Nanobody recognition of a regulator of ribonuclease activity B domain-containing protein

The target, a regulator of ribonuclease activity B domain-containing protein from Paracoccaceae: MFGLFKKKTRANKNDAVRKALAGYGDDGTRPRHVIHFAYAKKGGQDAAAAEEIIRRYLAPDVLEPAEVGDGIRFEQNREVASAEFDAMTDGLERDLAEIGWEYDGWECAVETGEEE

The starting nanobody, numbered sequentially rather than by an antibody scheme: QVQLQESGGGLVQPGGSLRLSCAASGFTFSDYYMSWVRQAPGEGREWVSTINRNGDERYYADSVKGRFTIARDNVKNTLYLLMDSLKSDDTAVYYCARSMYVFGPHRYWGQGTQVTVSS

A model of the two together, with the target as the first chain:
């Protein structure tokens, strides 16, 4: 139940993803390929400003324009089940919003620890 | 060019059901994971569900688990969301999105389809 204002923190959204990963034997603790997206809203600052914010929080392996829209795709290799990950995504969301950008979230490879 | 076109939304009473469709073109549909996301008024987008390439792994947000079913038809290049036991909190515009992985963000979307749950 959500109260008078929907209170879905970035960490709660991350938990939804981690619970789904756990259903397939992935507890989120192994490094894996993570892909993030952020998009400019009407009146947002330019991509260089957004990139500066992104680089405060991570050193992306890849940073490039998103295929569609006014957005940035940025990538890293890391775990997704940590306080540090949640703090990073909270900071991204907060700081990008201040310059008129929406942190859209992340996707990741599934990593169970099984060898191929 | 990648195109996604959602349909099947509407007005429904609490406890009701709807089936959403997403027609995909401009890419090899079977090479990608597909996702549903939704956006309620004044909110950011919320991930709802993801399905893998061949459809044998399905992922759901806790808020919809047990009530929604994601499916795909790789012959017709169509993604589906079967929604049962709808609640007022499910009121939103629903978008489909192409993903590289599970929980894909919203790289591509169409116009969305409105789902309104009210008595």

Every structure and binding outcome here was predicted from a modelled interface, not measured.

1. The first variant combined H106G and R107P in the binder's CDR3 loop. His106 had no steady partner, and Arg107 grazed target Tyr39. Predicted binding was about unchanged, and the starting design was kept. Pro107 rested on target Phe37, and framework residues Arg45 and Trp47 reached target Asp104 and Ala20, without evident net benefit.

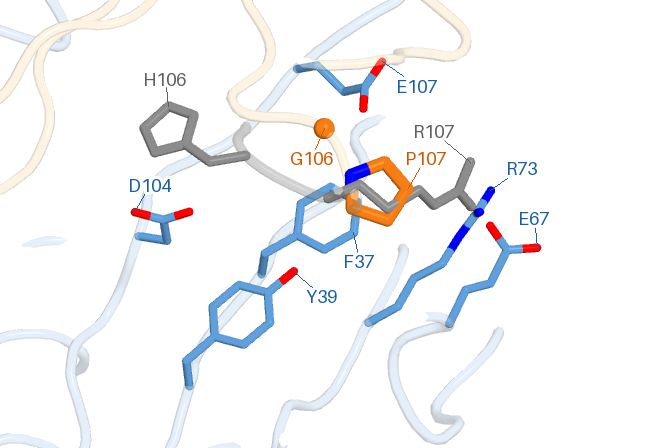
H106G and R107P near target Phe37, Tyr39 and Asp104, with old side chains gray, new ones orange and target residues blue. The close-ups each come from a single predicted structure, whose polar contacts are dashed; some don't hold up in repeat predictions, and the text doesn't count them.

2. Y101S and G104D also lay in CDR3. Tyr101 had hydrogen-bonded to target His33 and packed against His33, Ile35, Glu107, Cys108 and Ala109, while Gly104 brushed target Glu107. The variant came out far behind in the prediction, with no reliable pose. Loss of the ring's broad surface, or a new acid near Glu107, could have been responsible.

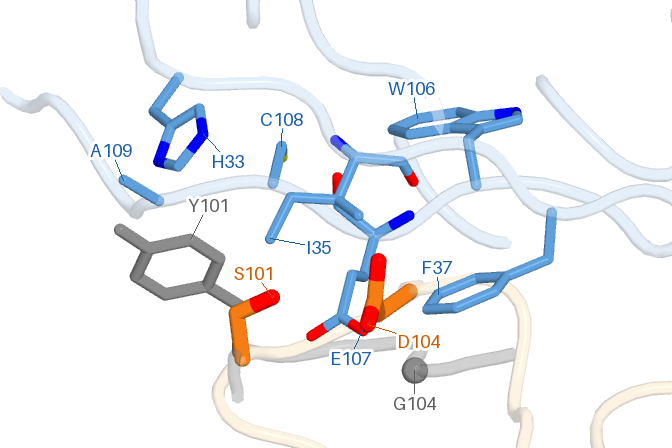
Y101S and G104D laid onto the earlier pose, with target His33, Ile35 and Glu107.

3. F103S and P105R replaced two nonpolar CDR3 residues. Phe103 had lain against the target's helical Val17, Ala20 and Leu21, and Pro105 against its strand residues Phe37 and Glu107. The swaps were predicted to impair binding. The new contacts were uncertain, but polar side chains may have suited these largely hydrophobic surfaces poorly.

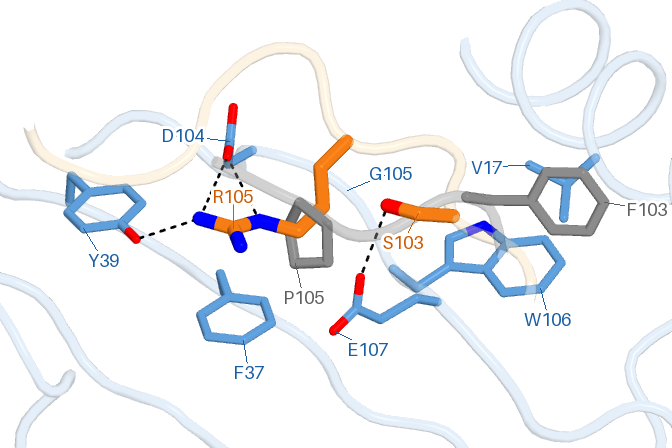
F103S and P105R with target Val17, Phe37 and Glu107.

4. R98S and P105L changed CDR3's Arg98, which formed a salt bridge with target Glu67, and the proline resting on target Phe37. This variant underperformed in silico and could not be placed with confidence. Serine cannot supply a charge pair, and leucine may have loosened a loop that proline restrained.

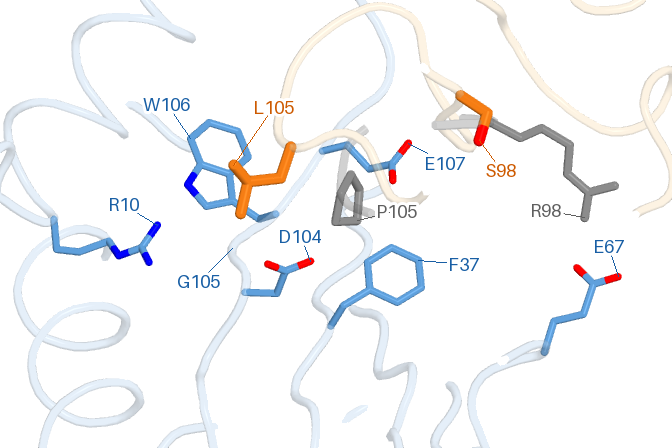
R98S and P105L with target Phe37, Glu67 and Glu107.

5. Y101N and V102N replaced the tyrosine on target His33 and its neighbor, which lightly touched target Cys108 and Val110. The pair came out behind in the prediction. No dependable pose emerged, though asparagine probably could not cover the surface that the ring had.

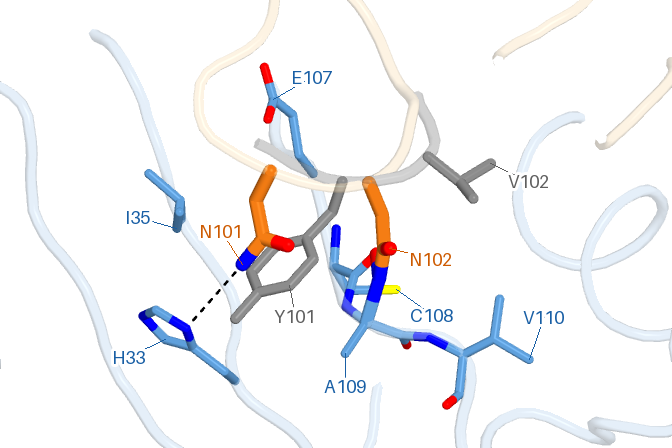
Y101N and V102N with target His33, Cys108 and Val110.

6. F103P and P105Q altered the binder's contacts with the target helix around Ala20 and the strand bearing Phe37. The result underperformed in silico, and its placement was unresolved. Moving a proline along the loop may have distorted the backbone, besides removing the phenyl ring.

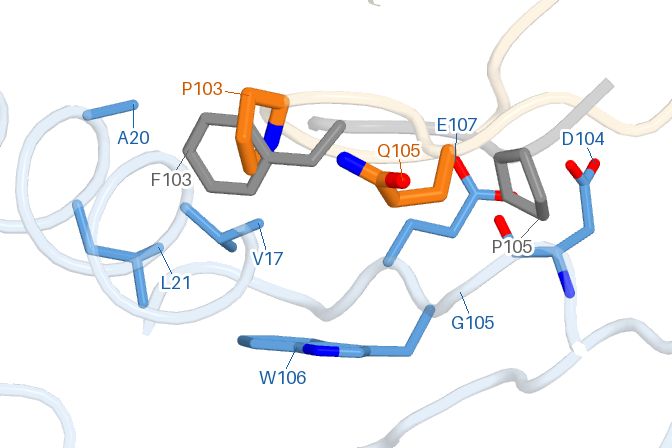
F103P and P105Q with target Val17, Ala20, Leu21 and Glu107.

7. Y59W enlarged a CDR2 residue lying against target Tyr24, and V102Y enlarged the valine near target Cys108 and Val110. Together they were predicted to impair binding. Crowding was a possible cause, but there was no trustworthy pose to show it.

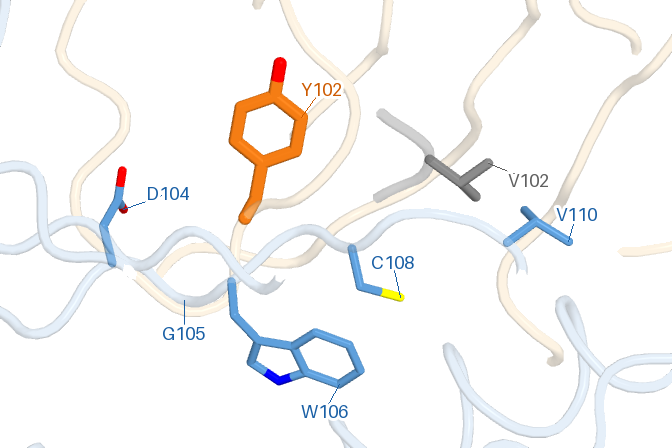
V102Y laid onto the earlier pose, with target Trp106, Cys108 and Val110.

8. S99G and H106G removed two CDR3 side chains. Ser99 had only skimmed target Glu107, and His106 lacked a consistent contact. The variant fell behind in the prediction, without a settled pose. Such sparse contacts did not explain the loss, although added flexibility may have contributed.

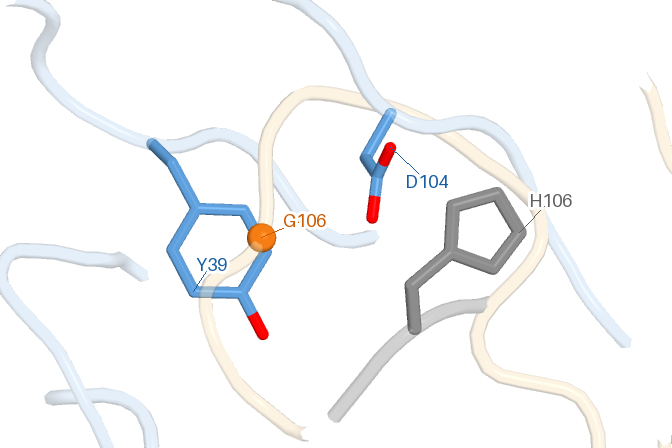
H106G laid onto the earlier pose, with target Tyr39 and Asp104.

9. M100E and G104A came next in CDR3. Met100 had packed against target Ile35 and bonded through its backbone to target Glu107, which Gly104 grazed. The variant outperformed the starting design in silico and became the best design so far. Glu100 kept both contacts and added a salt bridge to target Arg73, while Ala104 brushed target Trp106. Binder Val102 gained a backbone hydrogen bond with target Cys108, and binder Trp47 met target Ala20. Glutamate plausibly suited a site offering both a nonpolar surface and a positive charge, though neither swap was tested alone.

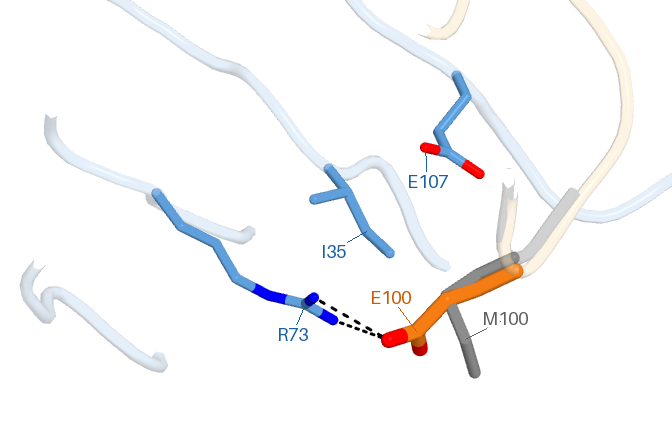
M100E with target Ile35, Arg73 and Glu107.

10. F103G and H106G were made on this new background, where Phe103 lay against target Val17, Ala20 and Leu21, and His106 against target Asp104. They were predicted to improve binding greatly, and both were carried forward. The glycines touched little, but binder Val102 now reached target Leu21. Binder Arg107 gained a salt bridge to target Glu102 and a backbone hydrogen bond to target Tyr39. A slimmer, more pliable loop may have let these neighbors settle closer, an effect that could not be assigned to either glycine alone.

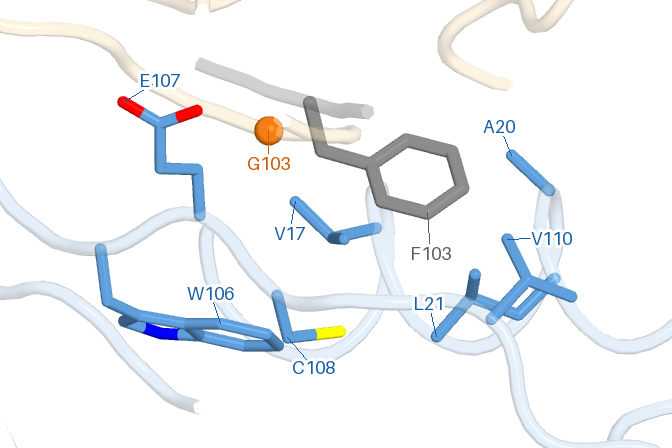
F103G with target Val17, Ala20, Leu21 and Trp106.

11. R58A changed a CDR2 residue whose backbone bonded to target Tyr24, and G103N changed the glycine skimming target Val17, Trp106 and Glu107. In the prediction, this variant came out far behind the best design so far. Its pose was uncertain, so crowding by asparagine remained only a possible explanation.

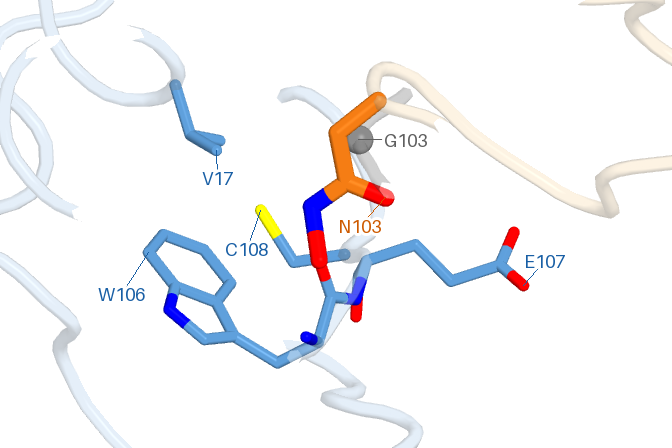
G103N with target Val17, Trp106 and Glu107.

12. Y101R and G106D put charges in place of the ring on target His33 and Ile35 and the glycine near target Phe37, Tyr39 and Glu107. The pair was predicted to impair binding severely, and no convincing pose was found. Lost aromatic packing and repulsion between binder Asp106 and target Glu107 were both plausible.

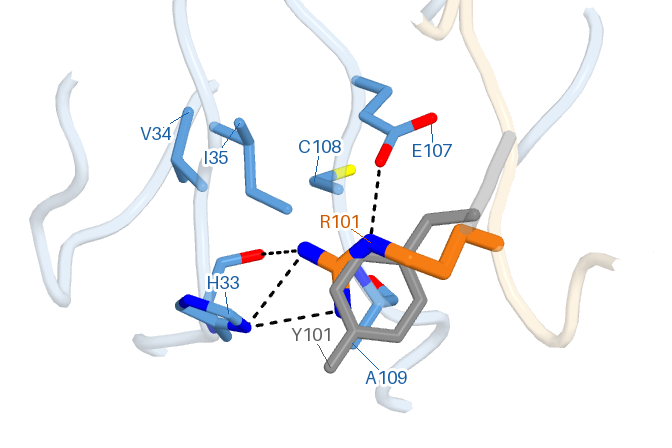
Y101R with target His33, Ile35 and Glu107.

13. G103A and Y108L altered CDR3 residues in light contact with target Val17 and Val68, respectively. The variant underperformed by a wide margin in silico. Both new side chains packed against those partners, but binder Arg107 lost a salt bridge to target Asp104. Closer local packing may have come at the cost of shifting the loop.

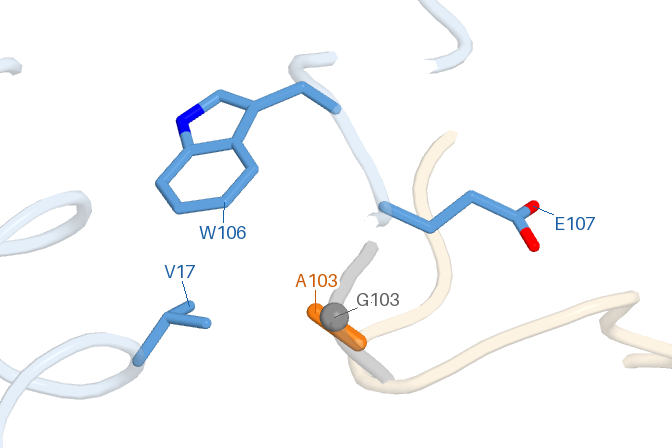
G103A with target Val17, Trp106 and Glu107.

14. R58N and R98K replaced the arginines engaging target Tyr24 and Glu67. The prediction was roughly level, and the best design so far stayed in place. Both contacts survived, presumably because the first used the backbone and the second needed only a positive charge. Binder Arg45 lost its salt bridge to target Asp104 at no apparent cost.

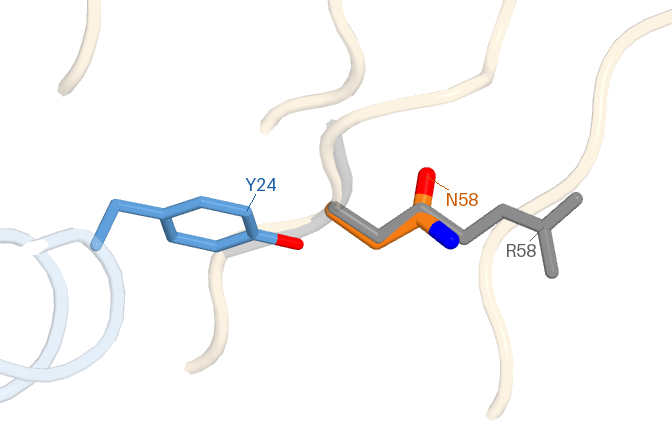
R58N with target Tyr24.

15. Y101T and R107G removed the ring on target His33 and Ile35 and the arginine that lay on target Tyr39 and paired with Glu102 and Asp104. The variant finished far behind in the prediction. Both positions kept their backbone hydrogen bonds, and Thr101 added bonds to target Glu107 and Cys108. These apparently could not replace the lost ring contacts and salt bridges. Binder Tyr59 also left target Val110.

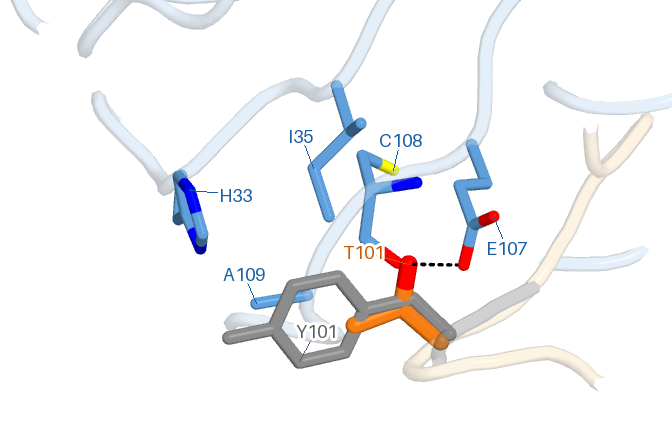
Y101T with target His33, Ile35, Glu107 and Cys108.

16. G103N and Y108E changed the glycine beside target Val17 and the tyrosine grazing target Val68. They were predicted to impair binding. Asn103 packed against Val17 and bonded to the backbone of target Trp106, and binder Pro105 gained packing, but binder Arg45, Trp47 and Tyr59 lost contacts. Glu108 sat near target Glu67, suggesting charge repulsion as well as a shifted fit.

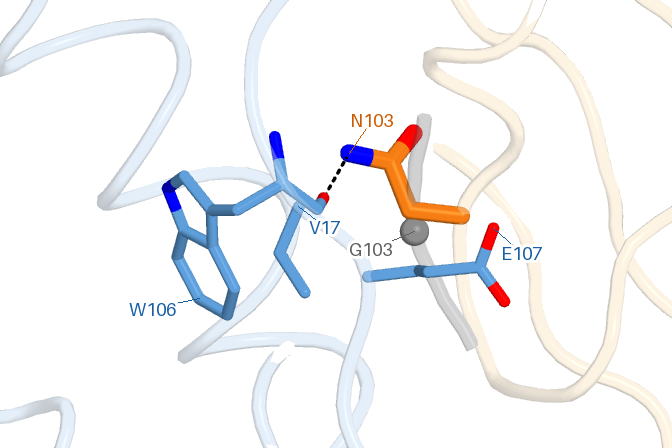
G103N with target Val17, Trp106 and Glu107.

17. Y101R and P105A replaced the tyrosine spanning target His33 and Ile35 and the proline that now only brushed target Phe37 and Glu107. This variant underperformed in silico. Arg101 kept the hydrogen bond to His33 but no longer packed against it or Ile35, and binder Ala104 lost a backbone bond to target Trp106. New contacts from binder Ala105 and Tyr108, including packing on Phe37, seemingly did not compensate.

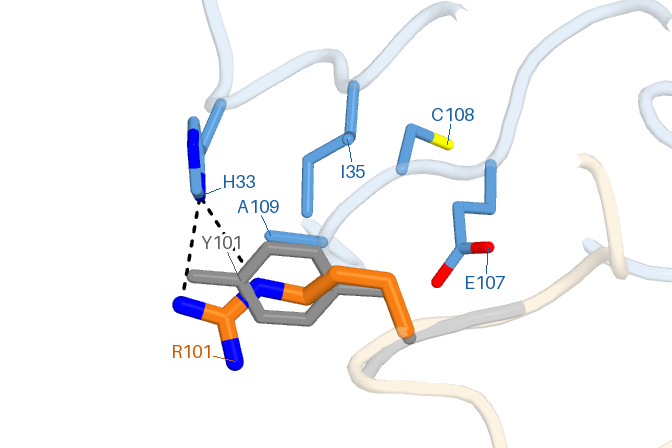
Y101R with target His33, Ile35, Glu107 and Ala109.

18. R58T and V102F changed the arginine bonded to target Tyr24 and the valine resting on target Leu21. The prediction put the variant far behind. Both positions retained their backbone bonds, and Phe102 spread over target Val17, Ala20, Leu21 and Val110. The contacts did not explain the loss, though the larger ring may have strained the fit.

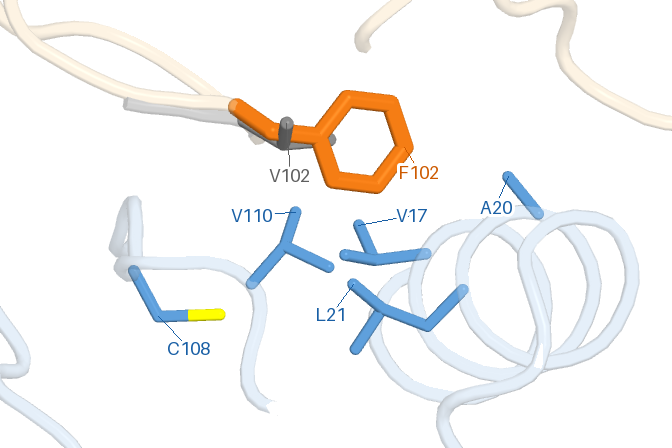
V102F with target Val17, Ala20, Leu21 and Val110.

The best design overall was variant 10, which carried M100E, F103G, G104A and H106G. It came out far ahead of the start in the prediction, with a confidently modelled interface.

Final sequence: QVQLQESGGGLVQPGGSLRLSCAASGFTFSDYYMSWVRQAPGEGREWVSTINRNGDERYYADSVKGRFTIARDNVKNTLYLLMDSLKSDDTAVYYCARSEYVGAPGRYWGQGTQVTVSS

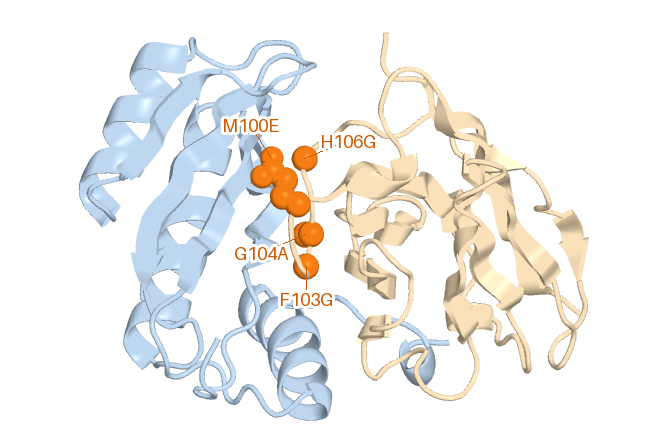
The final complex, with the target pale blue, the binder pale orange and side chains that differ from the start as orange spheres.

The predictions favored a CDR3 whose backbone bonded along target Trp106 to Cys108, held by a few well-matched side chains. These were tyrosine at binder position 101 over target His33 and Ile35, glutamate at 100 facing target Arg73, a positive charge at 98 facing target Glu67, and arginine at 107 beside target Glu102 and Asp104. Between them, the favored binder residues were compact: Val102, Gly103, Ala104, Pro105 and Gly106. Outside CDR3, binder Trp47 and Tyr59 covered the target helix, while binder Glu46 and Asp62 paired with target Lys8 and Lys19. Because swaps came in pairs, individual preferences remained inferences. Taken together, the predictions argued against replacing Tyr101, enlarging Val102 or Gly103, and placing acids at binder positions 104, 106 or 108, near the target's own glutamates.